The starting design was an antibody Fv directed at a HicB family antitoxin from Verrucomicrobiota, or possibly one domain of that protein.

Target sequence: MTRKQIKAQAAHYAKFVEWSDEDQCFIGRCPEIMAGGVHGGDEARVYAELCQAVEEMVGLIHTDGHAMPDPLGKKDFSGKFVLRVEPAMHHRLAAKALAAGESLNSFCVKTLVKA

Starting design: VH: EVQLQQSGAELVKPGASVKLSCTASGFSITSSDMHWVKQRPEQGLEWIGRIRSSEGLTKYDPKFQGKATITADTSSNTAYLQLSSLTSEDTAVYYCARLFGYLYWGQGTTLTVSS VL: DIVLTQSQKFMSTSVGDRVSVTCKASQNIDQFLAWYQQKPGQSPKALIYSASNRFSGVPDRFTGSGSGTDFTLTISNVQSEDLAEYFCQQFYSSPYTFGGGTKLEIK

The predicted pose of the binder on its target:
């Protein structure tokens, strides 16, 4: 792959930076292609370094001859999946849905939208 | 090609200090976090800490605070683990690892602390 | 600290079988979990990252699944070379703790 192709491929993977209270720093992550995270005190710098790291990973995957992971944005999703929760949480969600006059699914969807 | 080459086995006396090294090739240590891990047969794998050399940012497991010091020399592309006030409990294999996109482990360094 | 529990310390199986190694986190860690294989006398080798993604060169008989607190490494069509210890590690927050390991024996 050319450097231009690597940058274009890397741009497809979702990247985010968030503050970690436990680590007392920012952590940049790209879970579609990376296991760990980039840590740092400056959010903008962490994001820039994360972008470079993802490009390096794309290059390594290509050089190793492994199939490039499909970005989540290119996958077909049915809209259905299984969520397994602790029984106490299941009970709480069911009770809240009942109190709101909604199905469990509808209540959970509204809650997940806020994520 | 990503490689992490660790220094050779060490035999040291209790009370001494030792400095283990891990030299990277195929990437710059400034572009990723470098981690250290301790392995003992009955205790398994224990995460010691990490360094982000581009910002001088370190983090340790509280169990290793005061015992371990992680440093890096970017000009030689080498990370270091210094262990102080050695006891028999420090006898272990010590690994360096790169967790920036690609999980890669060095070959390990055996440290034996014996009177 | 996030505790990772691998409830089975030892497992025994036969060539061709399907075996599952479990890892339970003491709190939600999203998908930030990796699986490692360590053969006798060797350093750990990464198998799975982000709970379900195989590393380059890992056979597709190794499958990771789960998220949140419950994670599984499944080995289908077990081979004699799969004799190893298997560890999980979380990358959600430091200290980036490991599971206690599961030793797989092949009969």

All structures and binding effects here were computed rather than measured, and they may be mistaken. Numbering is sequential along each chain, and binder residues are labelled heavy or light.

The Fv sat across the target's strands and loops from Glu22 to Gly40 and reached an adjoining helix. Heavy Asp33 and light Tyr96 hydrogen-bonded to target His39, while heavy Phe100 and light Tyr49 covered a nonpolar patch around target Met34. Along the helix, heavy Arg52 and Arg98 formed salt bridges with target Glu49 and Glu56, respectively.

## Variant 1: heavy Ser54Tyr and Gly101Arg

Heavy Ser54Tyr with Gly101Arg was expected to weaken the complex. Ser54 in CDR-H2 had grazed target Glu49, and Gly101 in CDR-H3 had lain near target Ile33 to Ala35 and Met57. The variant could not be placed reliably. Either large side chain may have crowded the interface, and neither was kept.

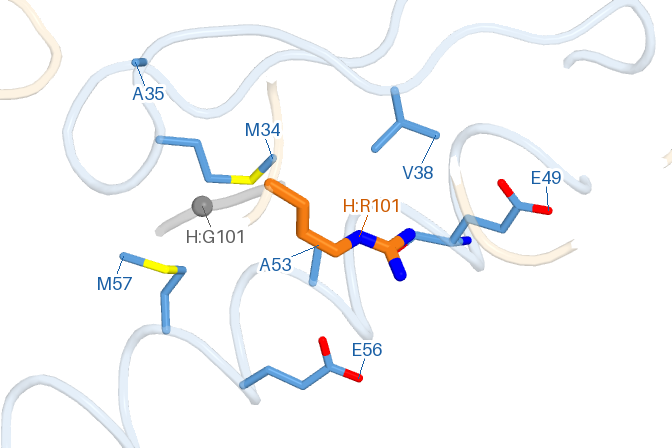
Heavy Gly101Arg near target Met34, Ala35, Glu56 and Met57, with the old side chain gray, the new one orange and target residues blue. These views use one predicted model apiece and draw its polar contacts as dashes; the text follows the consensus of the predictions, so the two can differ.

## Variant 2: heavy Lys59Glu

Placed in the starting design, heavy Lys59Glu shifted predicted binding unfavorably and was dropped. This CDR-H2 lysine had lain at the edge of target Glu22 and Asp23. No dependable pose emerged with glutamate, which plausibly repelled that acidic loop.

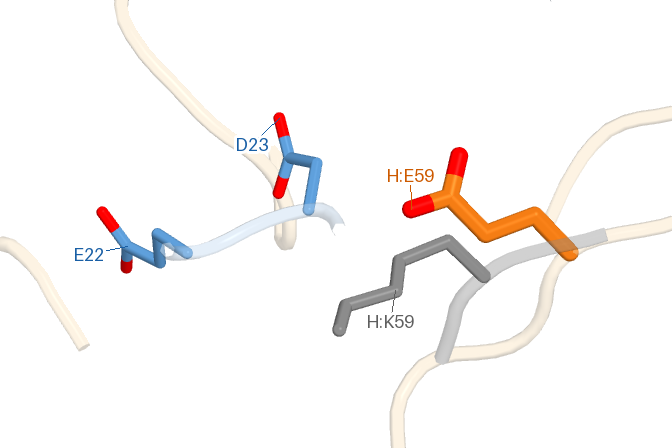
Heavy Lys59Glu beside target Glu22 and Asp23.

## Variant 3: light Gln31Lys

With light Gln31Lys, binding would probably have been compromised. Gln31 in CDR-L1 had only brushed target Pro31, and the variant's position on the target was uncertain. So faint a contact did not explain the result. Glutamine stayed.

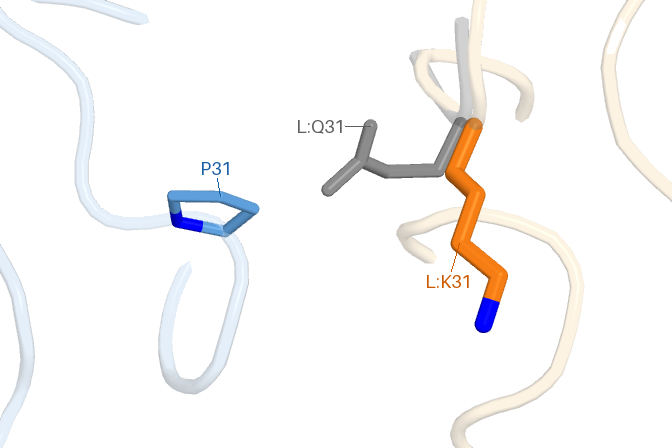
Light Gln31Lys beside target Pro31.

## Variant 4: heavy Asp33Gln and light Ser93Asn

For heavy Asp33Gln with light Ser93Asn, the prediction was poorer binding. Asp33 in CDR-H1 had hydrogen-bonded to target His39, and Ser93 in CDR-L3 had rested against target Glu22. The variant yielded no trustworthy arrangement and was discarded. Disturbing the histidine bond was a plausible cause, but the substitutions were not tested separately.

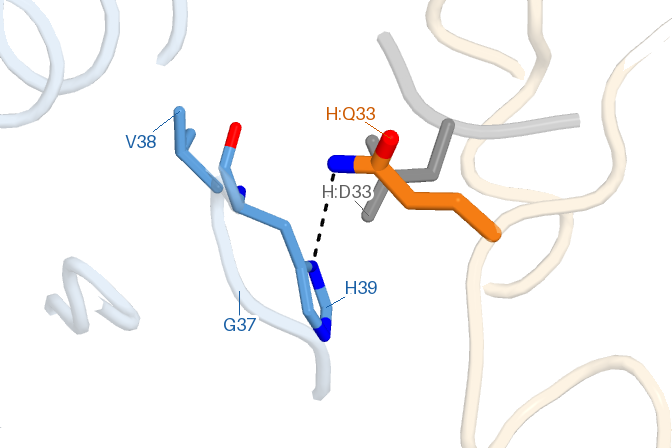
Heavy Asp33Gln near target Gly37, Val38 and His39.

## Variant 5: heavy Arg50Met and light Phe32Tyr

The computed verdict on heavy Arg50Met with light Phe32Tyr was improved binding, making this the best design so far. In CDR-H2, Met50 touched target His39 more lightly than arginine had. In CDR-L1, Tyr32 kept the ring contact with target Arg29.

Nearby, heavy Ser54 gained a hydrogen bond to target Glu49, heavy Lys59 bonded to the backbone of target Asp23, and heavy Glu55 met target Arg45. Removing a bulky, charged residue may have let CDR-H2 settle, though neither substitution could be credited alone.

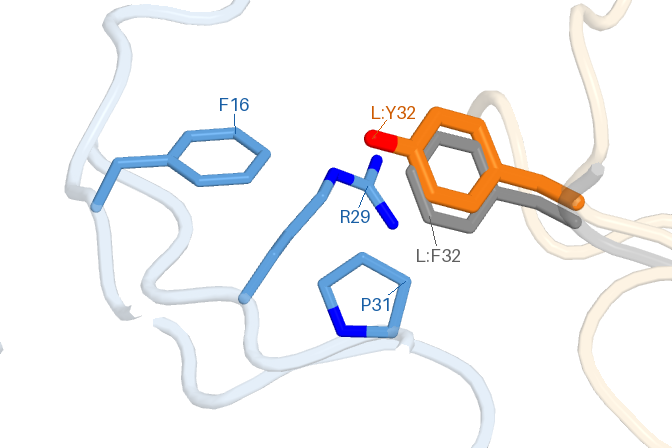
Light Phe32Tyr near target Phe16, Arg29 and Pro31.

## Variant 6: heavy Ser31Asp

Heavy Ser31Asp was expected to weaken the complex greatly and was rejected. In the best design so far, this CDR-H1 serine hydrogen-bonded to target Glu56. With aspartate, no reliable binding mode was found, probably because one negative charge now faced another.

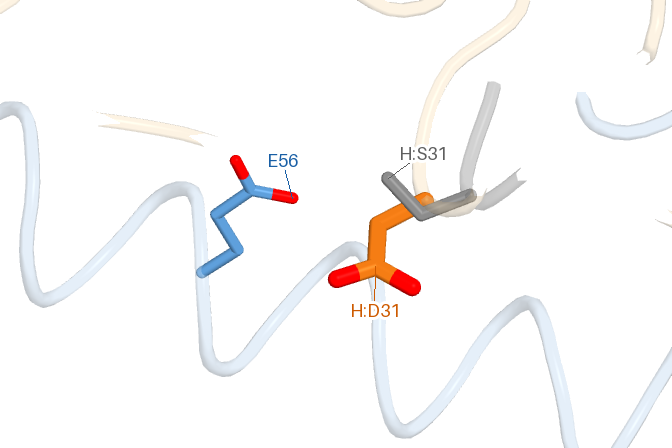
Heavy Ser31Asp beside target Glu56.

## Variant 7: heavy Arg52Gln

Introduced into the best design so far, heavy Arg52Gln shifted predicted binding strongly for the better and was carried forward. This CDR-H2 arginine had formed a salt bridge with target Glu49 and a hydrogen bond to the backbone of target His39. Glutamine only skimmed both residues.

Heavy Asp33 now nestled against target His39, heavy Leu57 reached target Cys25, and heavy Ser54 switched its hydrogen bond from target Glu49 to Arg45. Heavy Ser31 lost its bond to target Glu56, and heavy Val2 left target Leu60. The bulky arginine tip may have hindered its neighbors' fit, costing more than its salt bridge supplied.

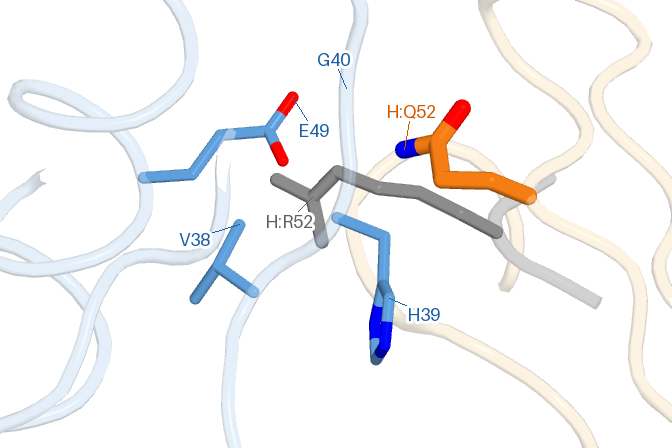
Heavy Arg52Gln near target Val38, His39, Gly40 and Glu49.

## Variant 8: heavy Glu55Gln and Lys59Glu

Had heavy Glu55Gln and Lys59Glu been adopted, binding would probably have suffered badly. In CDR-H2, Glu55 had lain against target Gly40 and bonded to the backbone of Gly41, while Lys59 bonded to the backbone of target Asp23. The variant had no convincing pose. Repulsion from the acidic loop would fit both Lys59Glu results, leaving the role of Glu55Gln unresolved.

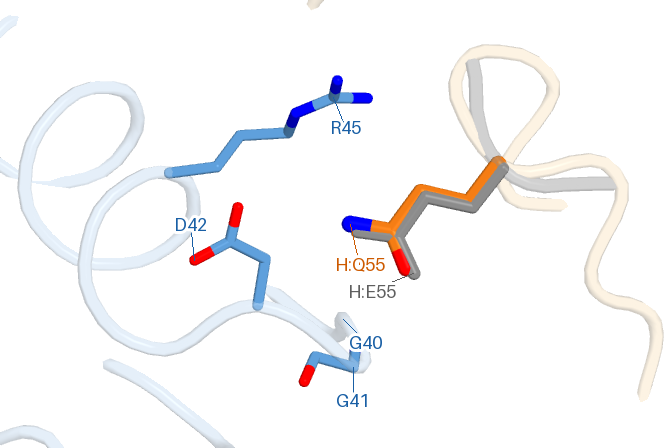
Heavy Glu55Gln near target Gly40, Gly41, Asp42 and Arg45, with the variant laid onto the earlier design's pose.

## Variant 9: heavy Leu57Thr

For heavy Leu57Thr, the prediction was that binding roughly held. This CDR-H2 leucine had leaned on target Cys25 and His39, whereas the shorter threonine made no lasting contact. Light Tyr96 gained a hydrogen bond to target Asp23 as heavy Ser54 lost its bond to target Arg45. The leucine contacts appeared dispensable, but with no gain, leucine stayed.

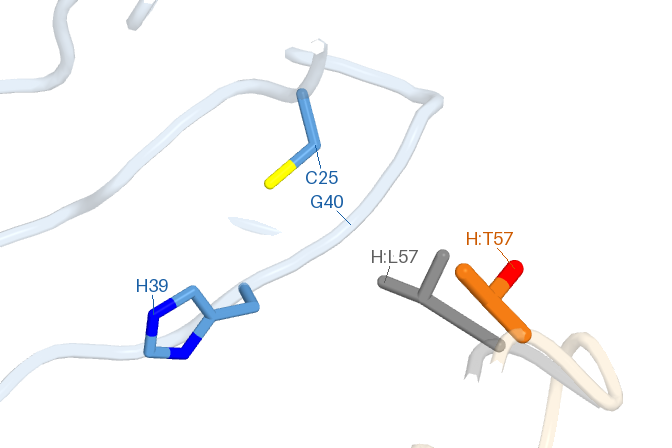
Heavy Leu57Thr near target Cys25, His39 and Gly40.

## Variant 10: heavy Phe100Val and Leu103Tyr

The computed verdict on heavy Phe100Val with Leu103Tyr, both in CDR-H3, was weakened binding. Phe100 had spanned target Met34, Gly37, Val38 and Ala53, but valine reached only Met34. Tyr103 lay against target Ala35 as leucine had, and light Tyr32 lost touch with target Pro31. Either valine's short reach or tyrosine's bulk could have been responsible. Both were dropped.

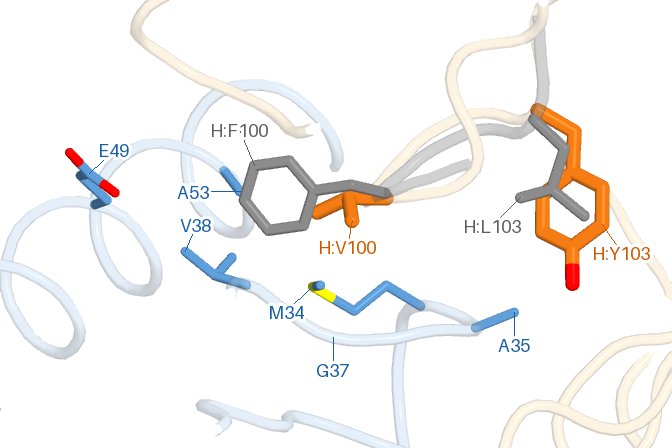
Heavy Phe100Val and Leu103Tyr near target Met34, Ala35, Val38 and Ala53.

## Variant 11: heavy Leu99Ile

Heavy Leu99Ile was expected to weaken the complex and was not kept. Both residues only grazed target Ala35, Gly36 and Gly37, and heavy Glu55 even gained a salt bridge with target Arg45. The contacts offered no explanation, although isoleucine's branching next to the backbone might have strained CDR-H3.

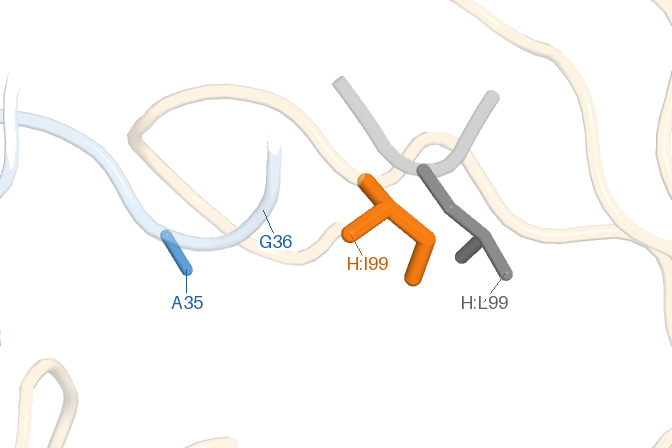
Heavy Leu99Ile beside target Ala35 and Gly36.

## Variant 12: light Tyr49Trp

Placed in the best design so far, light Tyr49Trp moved predicted binding unfavorably. This framework tyrosine had covered target Ile33, Met34 and Ala35 and hydrogen-bonded to the backbone of Glu32 and Ile33. Tryptophan kept the nonpolar contacts and reached target Pro69, but bonded to the backbone of target Pro31 instead. The placement of tyrosine's hydroxyl seemed to matter more than extra ring surface, and tyrosine stayed.

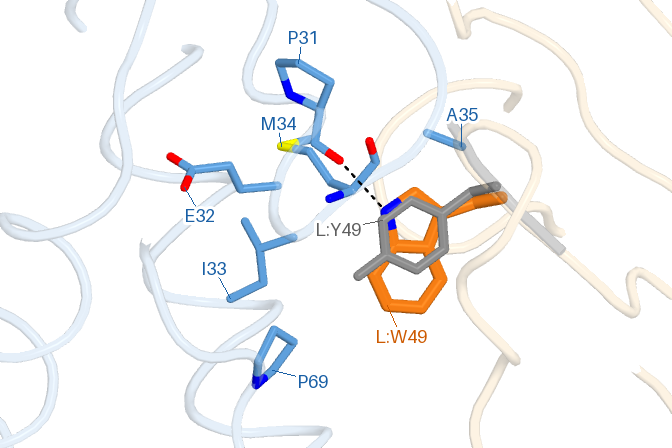
Light Tyr49Trp near target Pro31 to Ala35 and Pro69.

## Variant 13: heavy Met50Gln and Gly101Lys

With heavy Met50Gln and Gly101Lys, binding would probably have been impaired. Gln50 loosened the contact with target His39. Lys101 reached target Ala53 and Met57 and formed a salt bridge with Glu56, but the backbone hydrogen bond between Gly101 and target Ala35 disappeared. Heavy Asp33 also lost part of its hold on target His39. New salt bridges, including one from heavy Lys59 to target Asp23, apparently did not repay these losses, and the pair was discarded.

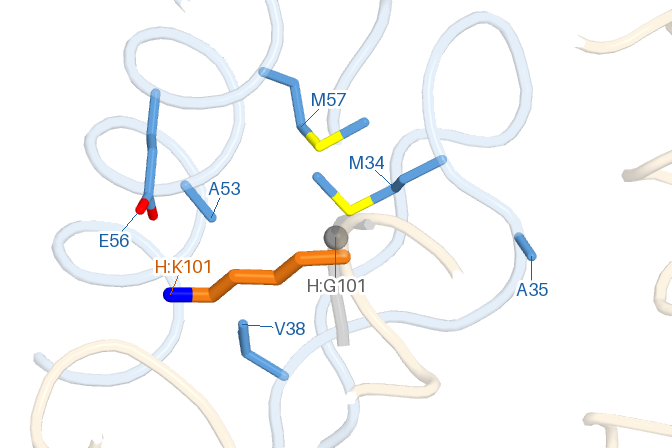
Heavy Gly101Lys near target Ala35, Ala53, Glu56 and Met57.

## Variant 14: light Tyr49Val and Tyr96Leu

For light Tyr49Val with Tyr96Leu, the prediction was far poorer binding. Val49 lost the backbone bonds and close fit along target Glu32 to Ala35. Leu96 in CDR-L3 gave up both the hydrogen bond and the ring contact with target His39. Heavy Phe100 also slid from target Met34, Gly37 and Val38 toward Glu56. Removing both tyrosines probably unseated the interface, though their shares were unknown. Neither substitution was kept.

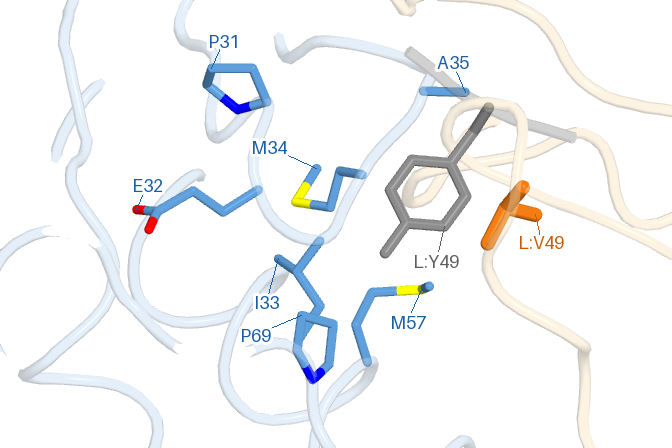
Light Tyr49Val near target Pro31 to Ala35 and Met57.

## Variant 15: heavy Phe100Gln

The computed verdict on heavy Phe100Gln was improved binding, and it joined the best design so far. Glutamine kept the contact with target Val38 but gave up Met34, Gly37 and Ala53. Heavy Glu55 gained a salt bridge with target Arg45, while heavy Ser54 lost its bond there.

That bridge had also appeared in variants predicted to bind worse, so the contacts did not fully explain the gain. A flexible, polar side chain long enough to reach Val38 may have suited this spot near the acidic helix.

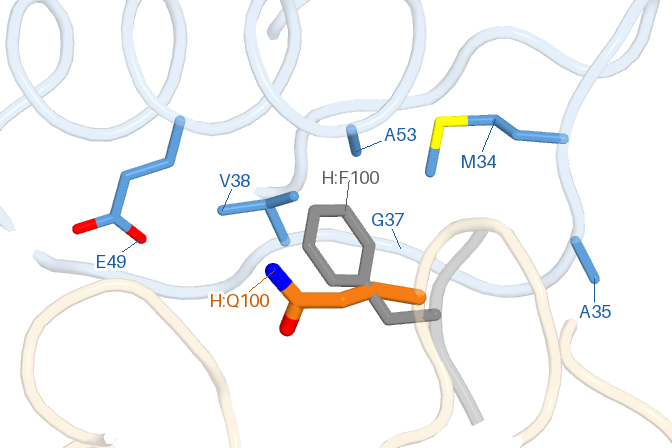
Heavy Phe100Gln near target Met34, Gly37, Val38 and Ala53.

## Variant 16: heavy Met50Tyr

Heavy Met50Tyr was expected to leave the complex about as stable as before. Tyrosine preserved the contact with target His39 and added a hydrogen bond to target Asp23. Other CDR-H2 contacts rearranged, with heavy Glu55 losing its salt bridge to target Arg45 and heavy Ser54 regaining a bond there. Gains and losses seemed to cancel, so methionine stayed.

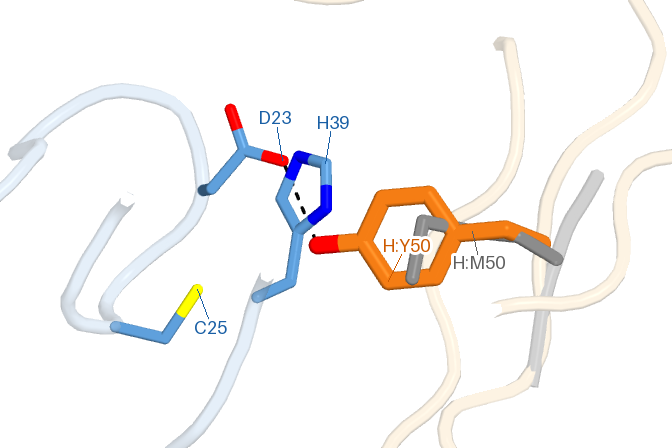
Heavy Met50Tyr near target Asp23, Cys25 and His39.

## Variant 17: heavy Met50Tyr and Leu103Pro

Added together to the best design so far, heavy Met50Tyr and Leu103Pro shifted predicted binding for the worse and were dropped. Tyr50 again engaged target Asp23 and His39, but Pro103 scarcely reached target Ala35, where leucine had rested. Because Met50Tyr alone had been neutral, proline was the likely cause, perhaps through lost contact or a constrained CDR-H3 backbone.

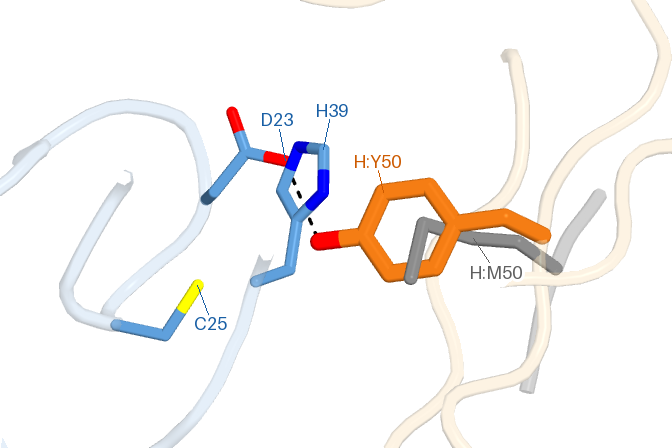
Heavy Met50Tyr near target Asp23, Cys25 and His39.

## Variant 18: heavy Gln52Lys

With heavy Gln52Lys, binding would probably have been little changed, so glutamine stayed. Where glutamine had made only glancing contacts, lysine restored the salt bridge with target Glu49 and the bond to the backbone of target His39. Heavy Leu57, however, lost contact with target Cys25. Since positive charge was tolerated, arginine's earlier drawback had more likely been its shape or bulk.

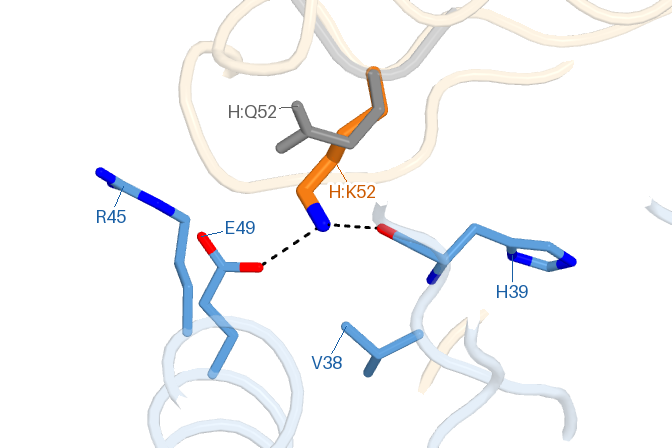
Heavy Gln52Lys near target Val38, His39, Arg45 and Glu49.

## What the predictions favored

The best design overall was variant 15, carrying heavy Arg50Met, Arg52Gln and Phe100Gln with light Phe32Tyr. It had a confidently modelled interface and was predicted to bind far better than the start.

Final design: VH: EVQLQQSGAELVKPGASVKLSCTASGFSITSSDMHWVKQRPEQGLEWIGMIQSSEGLTKYDPKFQGKATITADTSSNTAYLQLSSLTSEDTAVYYCARLQGYLYWGQGTTLTVSS VL: DIVLTQSQKFMSTSVGDRVSVTCKASQNIDQYLAWYQQKPGQSPKALIYSASNRFSGVPDRFTGSGSGTDFTLTISNVQSEDLAEYFCQQFYSSPYTFGGGTKLEIK

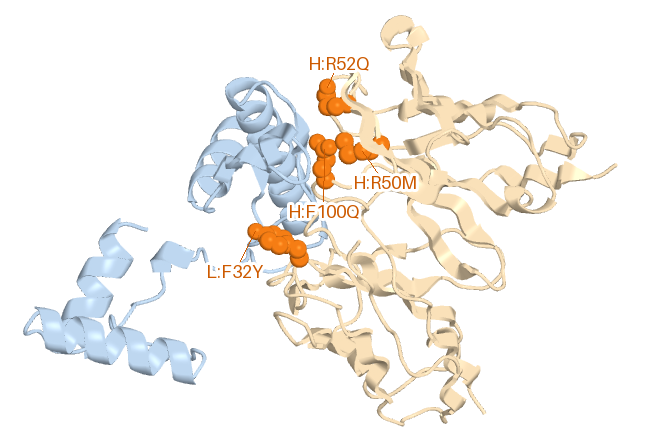
The whole final complex, with the target pale blue, the binder pale orange and the side chains that differ from the start as orange spheres.

Around target His39, the predictions favored hydrogen bonds from heavy Asp33 and light Tyr96, with methionine or tyrosine alongside at heavy 50. Along target Ile33 to Ala35, they favored tyrosine at light 49, leucine at heavy 103 and glycine at heavy 101, whose backbone bonded to the target's. Light Tyr32 lay against target Arg29 and Pro31. At heavy 52, glutamine or lysine was preferable to arginine, and at heavy 100, glutamine was preferable to phenylalanine.

The modelled charges were complementary: heavy Lys59 by target Asp23, heavy Arg98 with target Glu56, and heavy Glu55 with target Arg45. Extra salt bridges or larger rings did not reliably help. The predictions argued against acidic residues at heavy 31 and 59, isoleucine at heavy 99, proline at heavy 103, lysine at light 31 and replacing light Tyr49. Long side chains at heavy 101 also looked unfavorable, though they were tested only alongside other substitutions.